# Mutating a minibinder against an Actinomadura N-acetyltransferase

The target was a RimJ/RimL family protein N-acetyltransferase from Actinomadura.

Target sequence: MIKNSSRRMRLVEMTPQAMSALAAGDTATASAEAGVPLTEHFVGDGLRALWRYRAGLRETAPDRPQGRVWAVVSEPEGVVVGHGGFQAPPDDEGTIEISYSVDPAARRQGWGKVIATELLHRAADEGARTVRASVAPDNTASLAVITALGFHRTGERWDEEDGRELVFERLAHP

Starting minibinder: QEESPEDDEEERKKVREALRELRELVKQLETADPADREKVDEQIDEAIKELIKEFGYNAEVPRKVNRILNRQ

Structure prediction before any mutation:
Amino acid sequence: MIKNSSRRMRLVEMTPQAMSALAAGDTATASAEAGVPLTEHFVGDGLRALWRYRAGLRETAPDRPQGRVWAVVSEPEGVVVGHGGFQAPPDDEGTIEISYSVDPAARRQGWGKVIATELLHRAADEGARTVRASVAPDNTASLAVITALGFHRTGERWDEEDGRELVFERLAHP
Amino acid sequence: QEESPEDDEEERKKVREALRELRELVKQLETADPADREKVDEQIDEAIKELIKEFGYNAEVPRKVNRILNRQ
């Protein structure tokens, strides 16, 4: 928990119904379902198929849902500033991987750290022992965030599509 | 220290091939004539179903699918 954070926000989980609406490009229905004003950043051309994938994951493993995503809503403004989530439940070693994105208009305002901090709390609530983040070496903004949050480098991976990524981990409970 | 057993290599190969198929369909969708887009989108749906069925508990698959589909 970051004691001195002045940023306030809430997380709104995307339901399968909201995901299905996003998959159809129907931002209005998705916003009504979620109860928050989702932005066009959620329905870009490549993202509709991603939402369809996430909705499908939720249907096949409802007792261990994968692809959990939350919209991040600033308070008191009520503006969606980004999203974040878990790719899967904690694995057999108790490790969960987080990812997050800050909407372009909201960047450089400290939201990355706020979102990642909340995902750490949620990971602990999910029973994870360890939280993992994978970051491209040139993503200096994300490296700064995870370093400030006490992640340490544990390795790297190579991906033909994305190139080299640095793998960072920390305990879910400080 | 764990050696990379043949099972890990075989799974990585299967995952790579399935993701390659998805990438090709996404490229087809980007260049498809309007008349063909629904058919390609249906093929993407079927590829997504197979990825979930075959690799749904593999934690690397959602990360890689996200990268393929989130091309902004």

All structures and binding effects here were predicted from computer models, not measured.

## R71Y

For the R71Y candidate, we'd expect weaker binding than for the starting design. Binder Arg71 lay in the C-terminal loop without a stable contact to the target, and tyrosine found none either. The mutation removed a positive charge, but the contacts did not explain the decline. The starting sequence remained the working design.

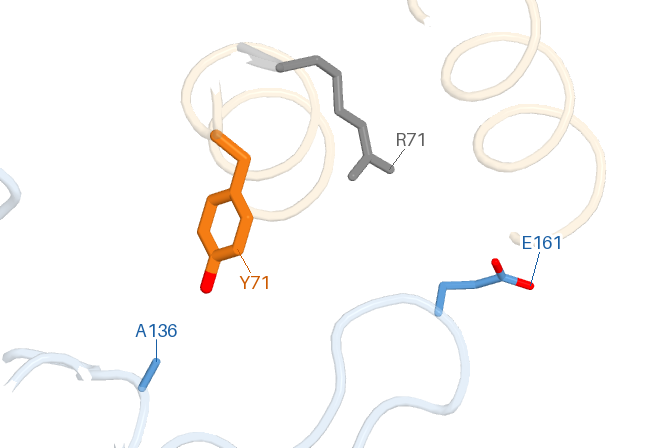
R71Y near target Ala136 and Glu161, with the old side chain in gray, the new one in orange and target residues in blue. Dashes in these pictures mark polar contacts in a single prediction; the text follows the consensus of the predictions, so the two can differ.

## Q72R

Against the target, the Q72R form was predicted to perform worse than the working design. The binder's last residue, Gln72, had rested against target Leu47, whereas arginine made no lasting contact. Salt bridges from binder Asp41 to target Arg52 and from binder Arg67 to target Asp162 also disappeared. The cost may therefore have reached well beyond the tail, and Gln72 stayed.

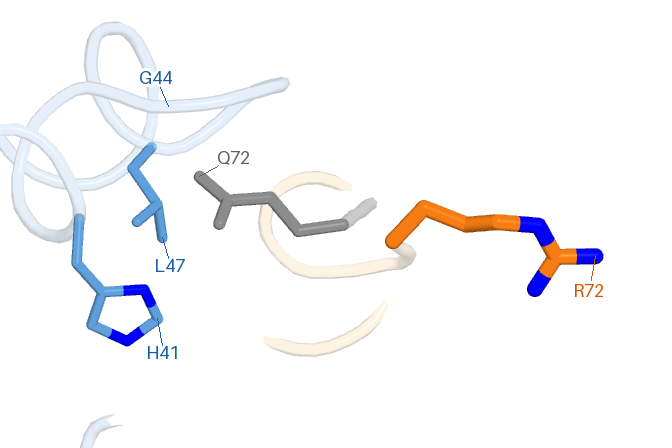
Q72R beside target His41, Gly44 and Leu47.

## R16L

Introduced into the working design, R16L loosened predicted binding. Arg16, in the binder's first helix, had no consistent partner, and leucine only grazed target Glu161. Binder Arg67 again lost its salt bridge to target Asp162. Removing a positive charge near this acidic loop may have been unfavorable even without a direct pairing. The mutation was dropped.

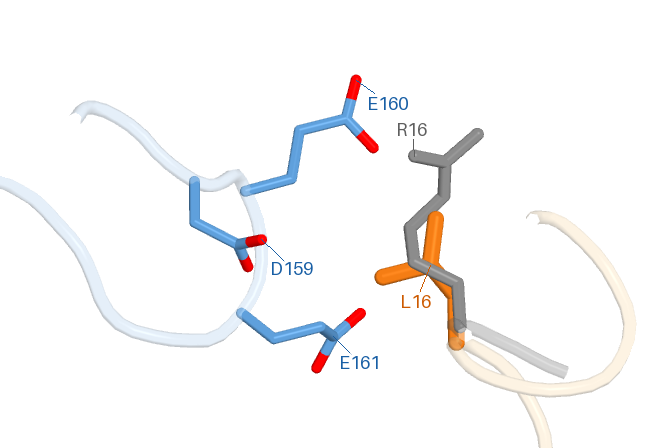
R16L with target Asp159, Glu160 and Glu161.

## L69Q

L69Q, in the binder's third helix, weakened modelled binding. Leu69 had nestled against Ala49 and Leu50 on a target helix. Glutamine left that patch and merely brushed target Tyr100 and Asn139 as the binder settled into a different position. New contacts formed with target Arg52 and Tyr53, but apparently did not compensate. A polar amide was probably a poor match for the hydrophobic surface leucine had covered, and Leu69 was kept.

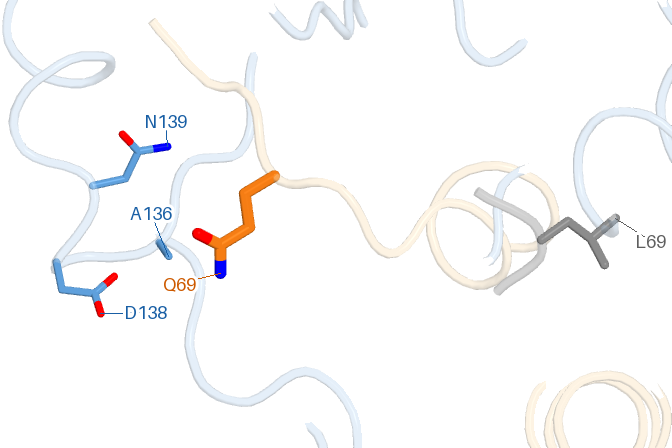
L69Q near target Ala136, Asp138 and Asn139, with the old binder overlaid on the new pose.

## P62A

We'd expect the P62A variant to bind far more strongly than the working design. Pro62, in the binder's third helix, had leaned on target Gln87. Alanine kept that contact and also reached target Tyr53. Replacing the proline ring with a methyl group frees the backbone amide and eases its geometry, which may have let the helix sit more snugly against the aromatic ring. This candidate became the working design.

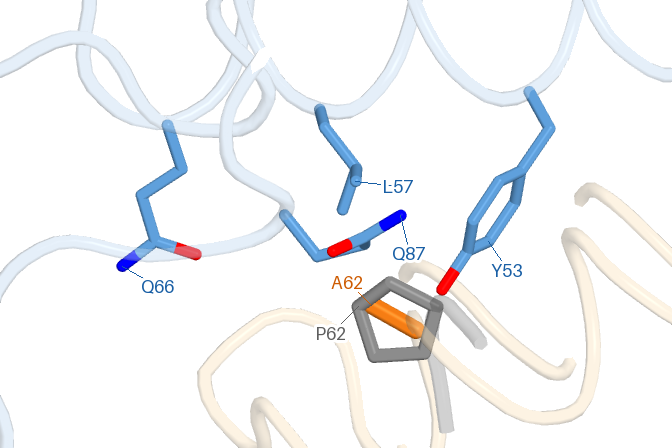
P62A among target Tyr53, Leu57, Gln66 and Gln87.

## Y57S, K64R and N70Q

The form combining Y57S, K64R and N70Q performed about as well as the working design in the predictions. At binder loop position 57, a faint contact with target Gln66 gave way to an equally faint one with target Arg64. In the third helix, arginine preserved the salt bridge from binder position 64 to target Asp159. In the tail, Gln70 retained Asn70's contact with target Leu50 but not with Leu47.

These modest changes may each have been neutral, or may have offset one another. None was carried forward.

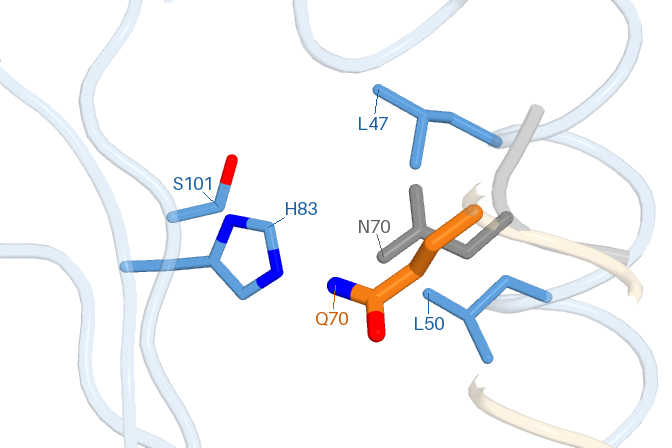
N70Q with target Leu47, Leu50, His83 and Ser101.

## R23F

Built into the working design, R23F was predicted to loosen binding. From the binder's first helix, Arg23 had formed a salt bridge with target Asp159 and lain against Glu161. Phenylalanine held on to neither, and the bridge between binder Glu60 and target Arg157 was also lost. An uncharged ring seemed ill suited to a stretch of carboxylates, so Arg23 stayed.

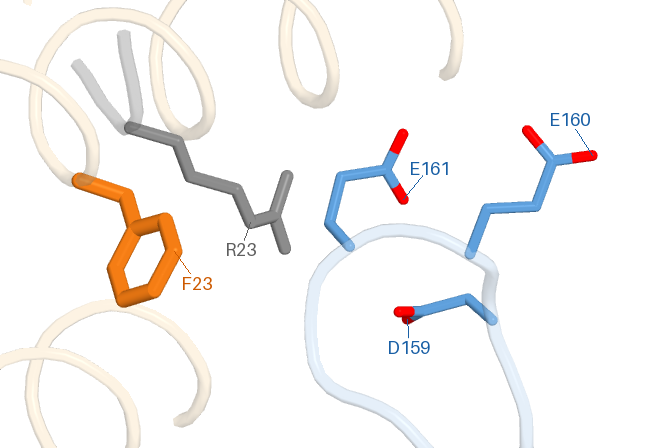
R23F facing target Asp159, Glu160 and Glu161.

## Q72E

Q72E, at the binder's C-terminus, strengthened computed binding. In the working design's model, Gln72 had touched target His41 and hydrogen-bonded to Ser101. Glutamate lay against target Leu47 instead, without a salt bridge of its own.

Elsewhere, binder Arg23 switched its bridge from target Asp159 to Glu160, and binder Arg63 replaced Lys64 as the partner of Asp159. Binder Gly56 gained a backbone hydrogen bond to target Gln66. The benefit may have come from this wider rearrangement more than from the acid itself. Q72E joined P62A in the working design.

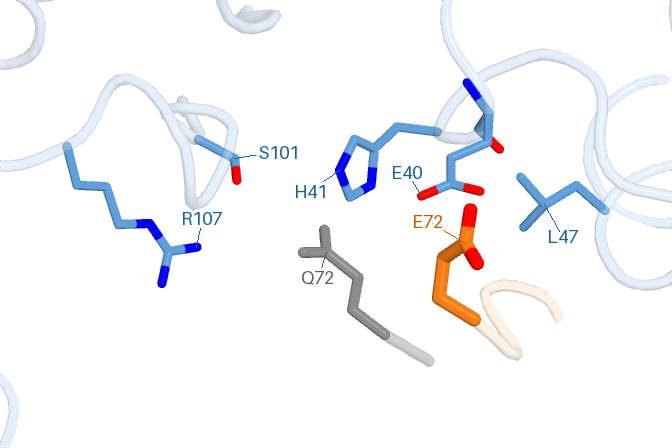
Q72E with target Glu40, His41, Leu47, Ser101 and Arg107.

## R63S, N66W and R71S

For the candidate carrying R63S, N66W and R71S, we'd expect weaker binding than for the working design. Arg63, in the binder's third helix, had bridged to target Asp159, Asp162 and Glu165, while serine only touched target Gln87. On the same helix, Trp66 kept Asn66's contact with target Leu50 and spread onto Gln87, Ser99 and Tyr100, but gave up the hydrogen bond to Arg54. Binder Ser71 lost the hydrogen bond that Arg71 had by now formed with the backbone of target Gly46.

The binder also moved on the target. Tryptophan's broader reach apparently could not offset the lost polar interactions, although no single mutation could be blamed. All three were discarded.

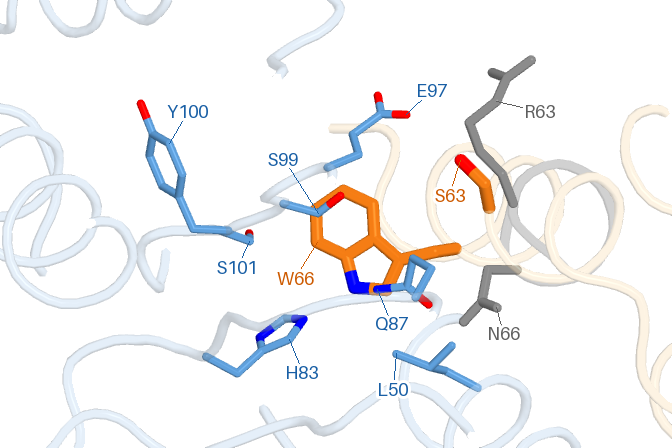
N66W and R63S with target residues including Leu50, Gln87, Ser99 and Tyr100.

## E2N

Against the target, the E2N form was modelled as on a par with the working design. Neither glutamate nor asparagine engaged the target from the binder's N-terminal loop, consistent with a position outside the interface. Glu2 was retained.

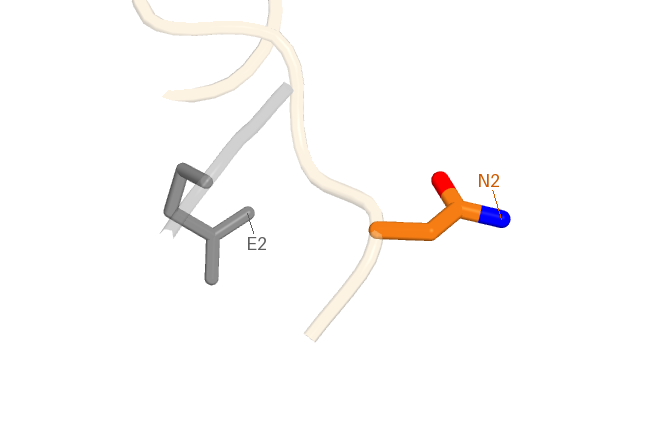
E2N with the old binder overlaid on the new pose and no target residue close enough to draw.

## L69F, R71E and E72D

Added together to the working design, L69F, R71E and E72D greatly loosened predicted binding. Binder Leu69 had covered target Ala49, Leu50 and Tyr53. Phenylalanine stayed on the first two but exchanged Tyr53 for Gly46. In the binder's tail, Glu71 lost arginine's hold on target Gly46, and the shorter Asp72 no longer reached target Leu47.

The binder shifted, forming new salt bridges but breaking those from its Arg23 to target Glu160 and its Arg63 to target Asp159. A bulkier hydrophobic residue and a detached, more acidic tail could both have contributed. The set was not kept.

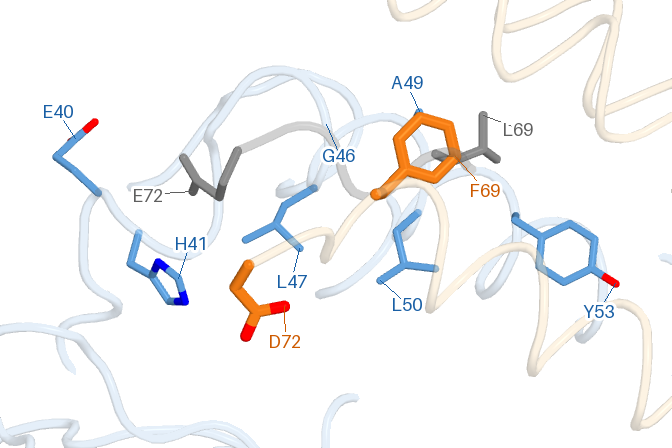
L69F and E72D with target residues including Gly46, Leu47, Ala49, Leu50 and Tyr53.

## V26M, R67K and E72Q

V26M, R67K and E72Q, made together in the binder, strengthened predicted binding. Position 26, in the first helix, stayed clear of the target as either valine or methionine. Restoring Gln72 preserved the contact with target Leu47. The clearest change was in the third helix, where Arg67 had paired only with target Asp162. Lysine bridged to Asp159, Asp162 and Glu165 and lay along Glu161, despite approaching the target's positive Arg157. Binder Arg23 lost its bridge to target Glu160.

Lysine's compact charged tip may have fitted the acidic cluster better, but R67K was never tested alone. All three mutations entered the working design, showing that the predictions did not require an acid at position 72.

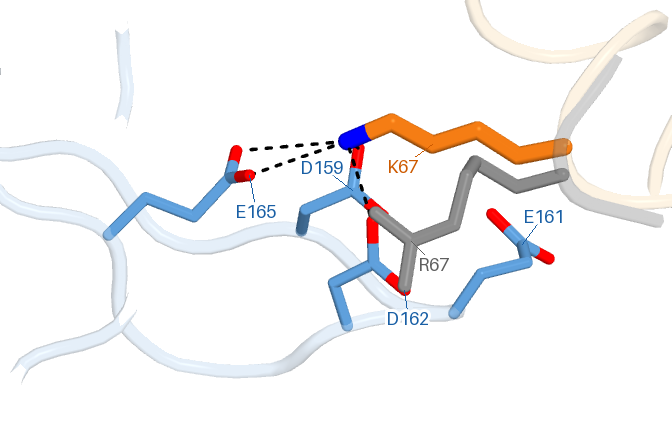
R67K among target Asp159, Glu161, Asp162 and Glu165.

## E2N in the Lys67 background

With E2N applied to the updated working design, we'd expect essentially unchanged binding. Binder position 2 again made no lasting contact as either residue, suggesting that its charge mattered little. The mutation was left out.

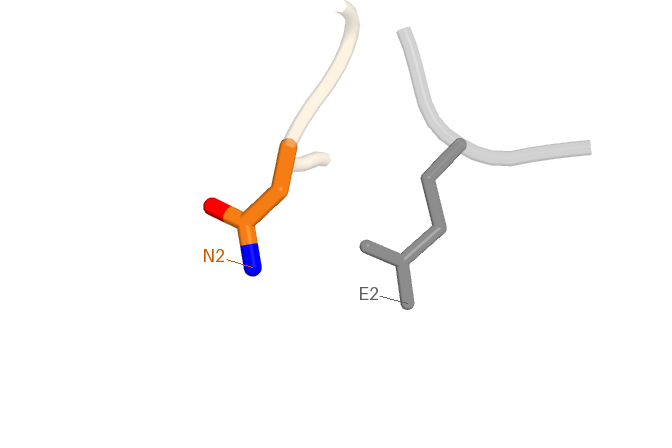
E2N after overlaying the old binder on the new pose, with no target residue near enough to show.

## R63Y

The R63Y form was predicted to perform worse against the target than the working design. Binder Arg63 had lain against target Gln87 and Arg157 while bridging to Asp159. Tyrosine relieved the closeness of like charges at Arg157 and hydrogen-bonded to that residue, to Glu97 and to the backbone of Gln87.

However, the Asp159 bridge was gone and the binder was displaced. Its second helix lost both the bridge from Asp41 to target Arg52 and the contact from Ile52 to target Gly56. A richer local network thus seemed to come at the expense of the overall fit, and Arg63 stayed.

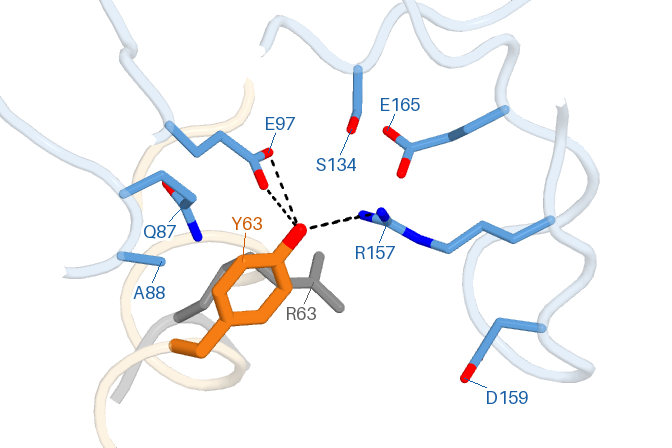
R63Y with target residues including Gln87, Glu97, Arg157 and Asp159.

## Y57D

Placed in the working design, Y57D loosened modelled binding. Tyr57, in the loop between the binder's second and third helices, had made a backbone hydrogen bond to target Gln66. Aspartate formed a salt bridge with target Arg64 instead. Meanwhile, binder Asn66 let go of target Leu50 and Arg54, and binder Ile48 of target Ala49.

Serine had been tolerated here alongside other mutations, so losing the ring was probably not the whole cause. The new charge pair may have drawn the binder away from more useful contacts. Tyr57 was kept.

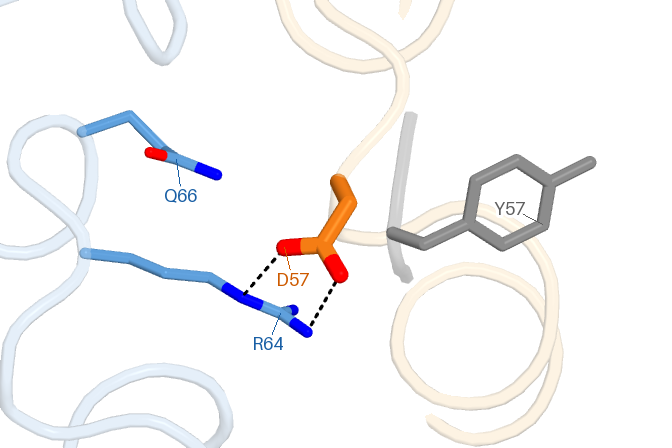
Y57D beside target Arg64 and Gln66.

## G56P

G56P, in the same binder loop, left predicted binding about as it was. Glycine's backbone hydrogen bond to target Gln66 was replaced by light contacts with target Leu57, Thr60, Ala61 and Gln66. Binder Ile52 also reached target Thr60, and binder Tyr57 met target Ala61. The added packing may have balanced the lost bond, and the mutation was not adopted.

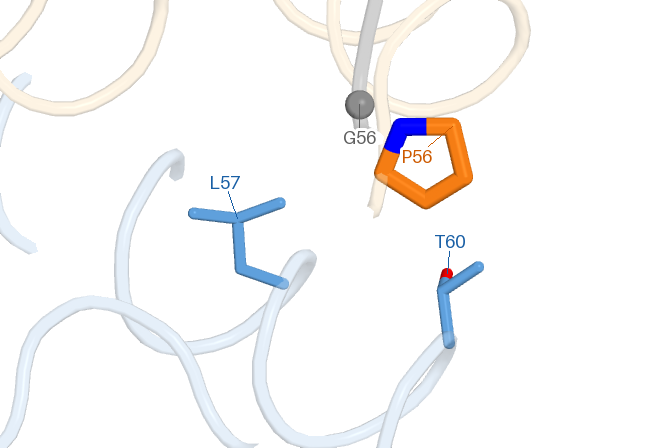
G56P next to target Leu57 and Thr60.

## The final design and the target's preferences

The best design overall carried V26M, P62A and R67K, with Gln72 back in its original place. It was predicted to bind far more strongly than the starting design, through a confidently modelled interface.

Final sequence: QEESPEDDEEERKKVREALRELRELMKQLETADPADREKVDEQIDEAIKELIKEFGYNAEVARKVNKILNRQ

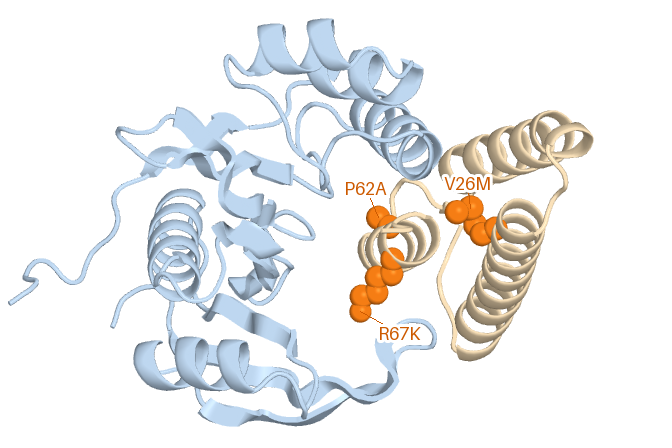
The final complex, with the target in pale blue, the binder in pale orange and side chains that differ from the start as orange spheres.

The predictions favored hydrophobic side chains over the target helix bearing Ala49, Leu50 and Tyr53, supplied by binder Ile48, Ile52, Val65 and Leu69. Of these, only Leu69 was varied, and glutamine there fared worse. Alanine in place of binder Pro62 gave the largest predicted gain from a single mutation, although it held no steady contact in the final model.

Facing the target's acidic stretch from Asp159 to Glu165, the models favored positive side chains: binder Arg23, Arg63 and Lys67. Aromatic replacements at 23 and 63 lowered predicted binding, even when they added hydrogen bonds. Binder Asp41 and Asp45, never mutated, supplied the opposite charge to target Arg52, while binder Asn66 hydrogen-bonded to target Arg54.

At the edges, the predictions favored glutamine or glutamate at binder position 72, against target Leu47, and disfavored arginine there. They also argued against aspartate at binder position 57 and for keeping binder Arg16 and Arg71, though neither held a steady contact in the final model. Throughout, a new contact was not enough to improve predicted binding, and the candidates that repositioned the binder on the target all fared worse.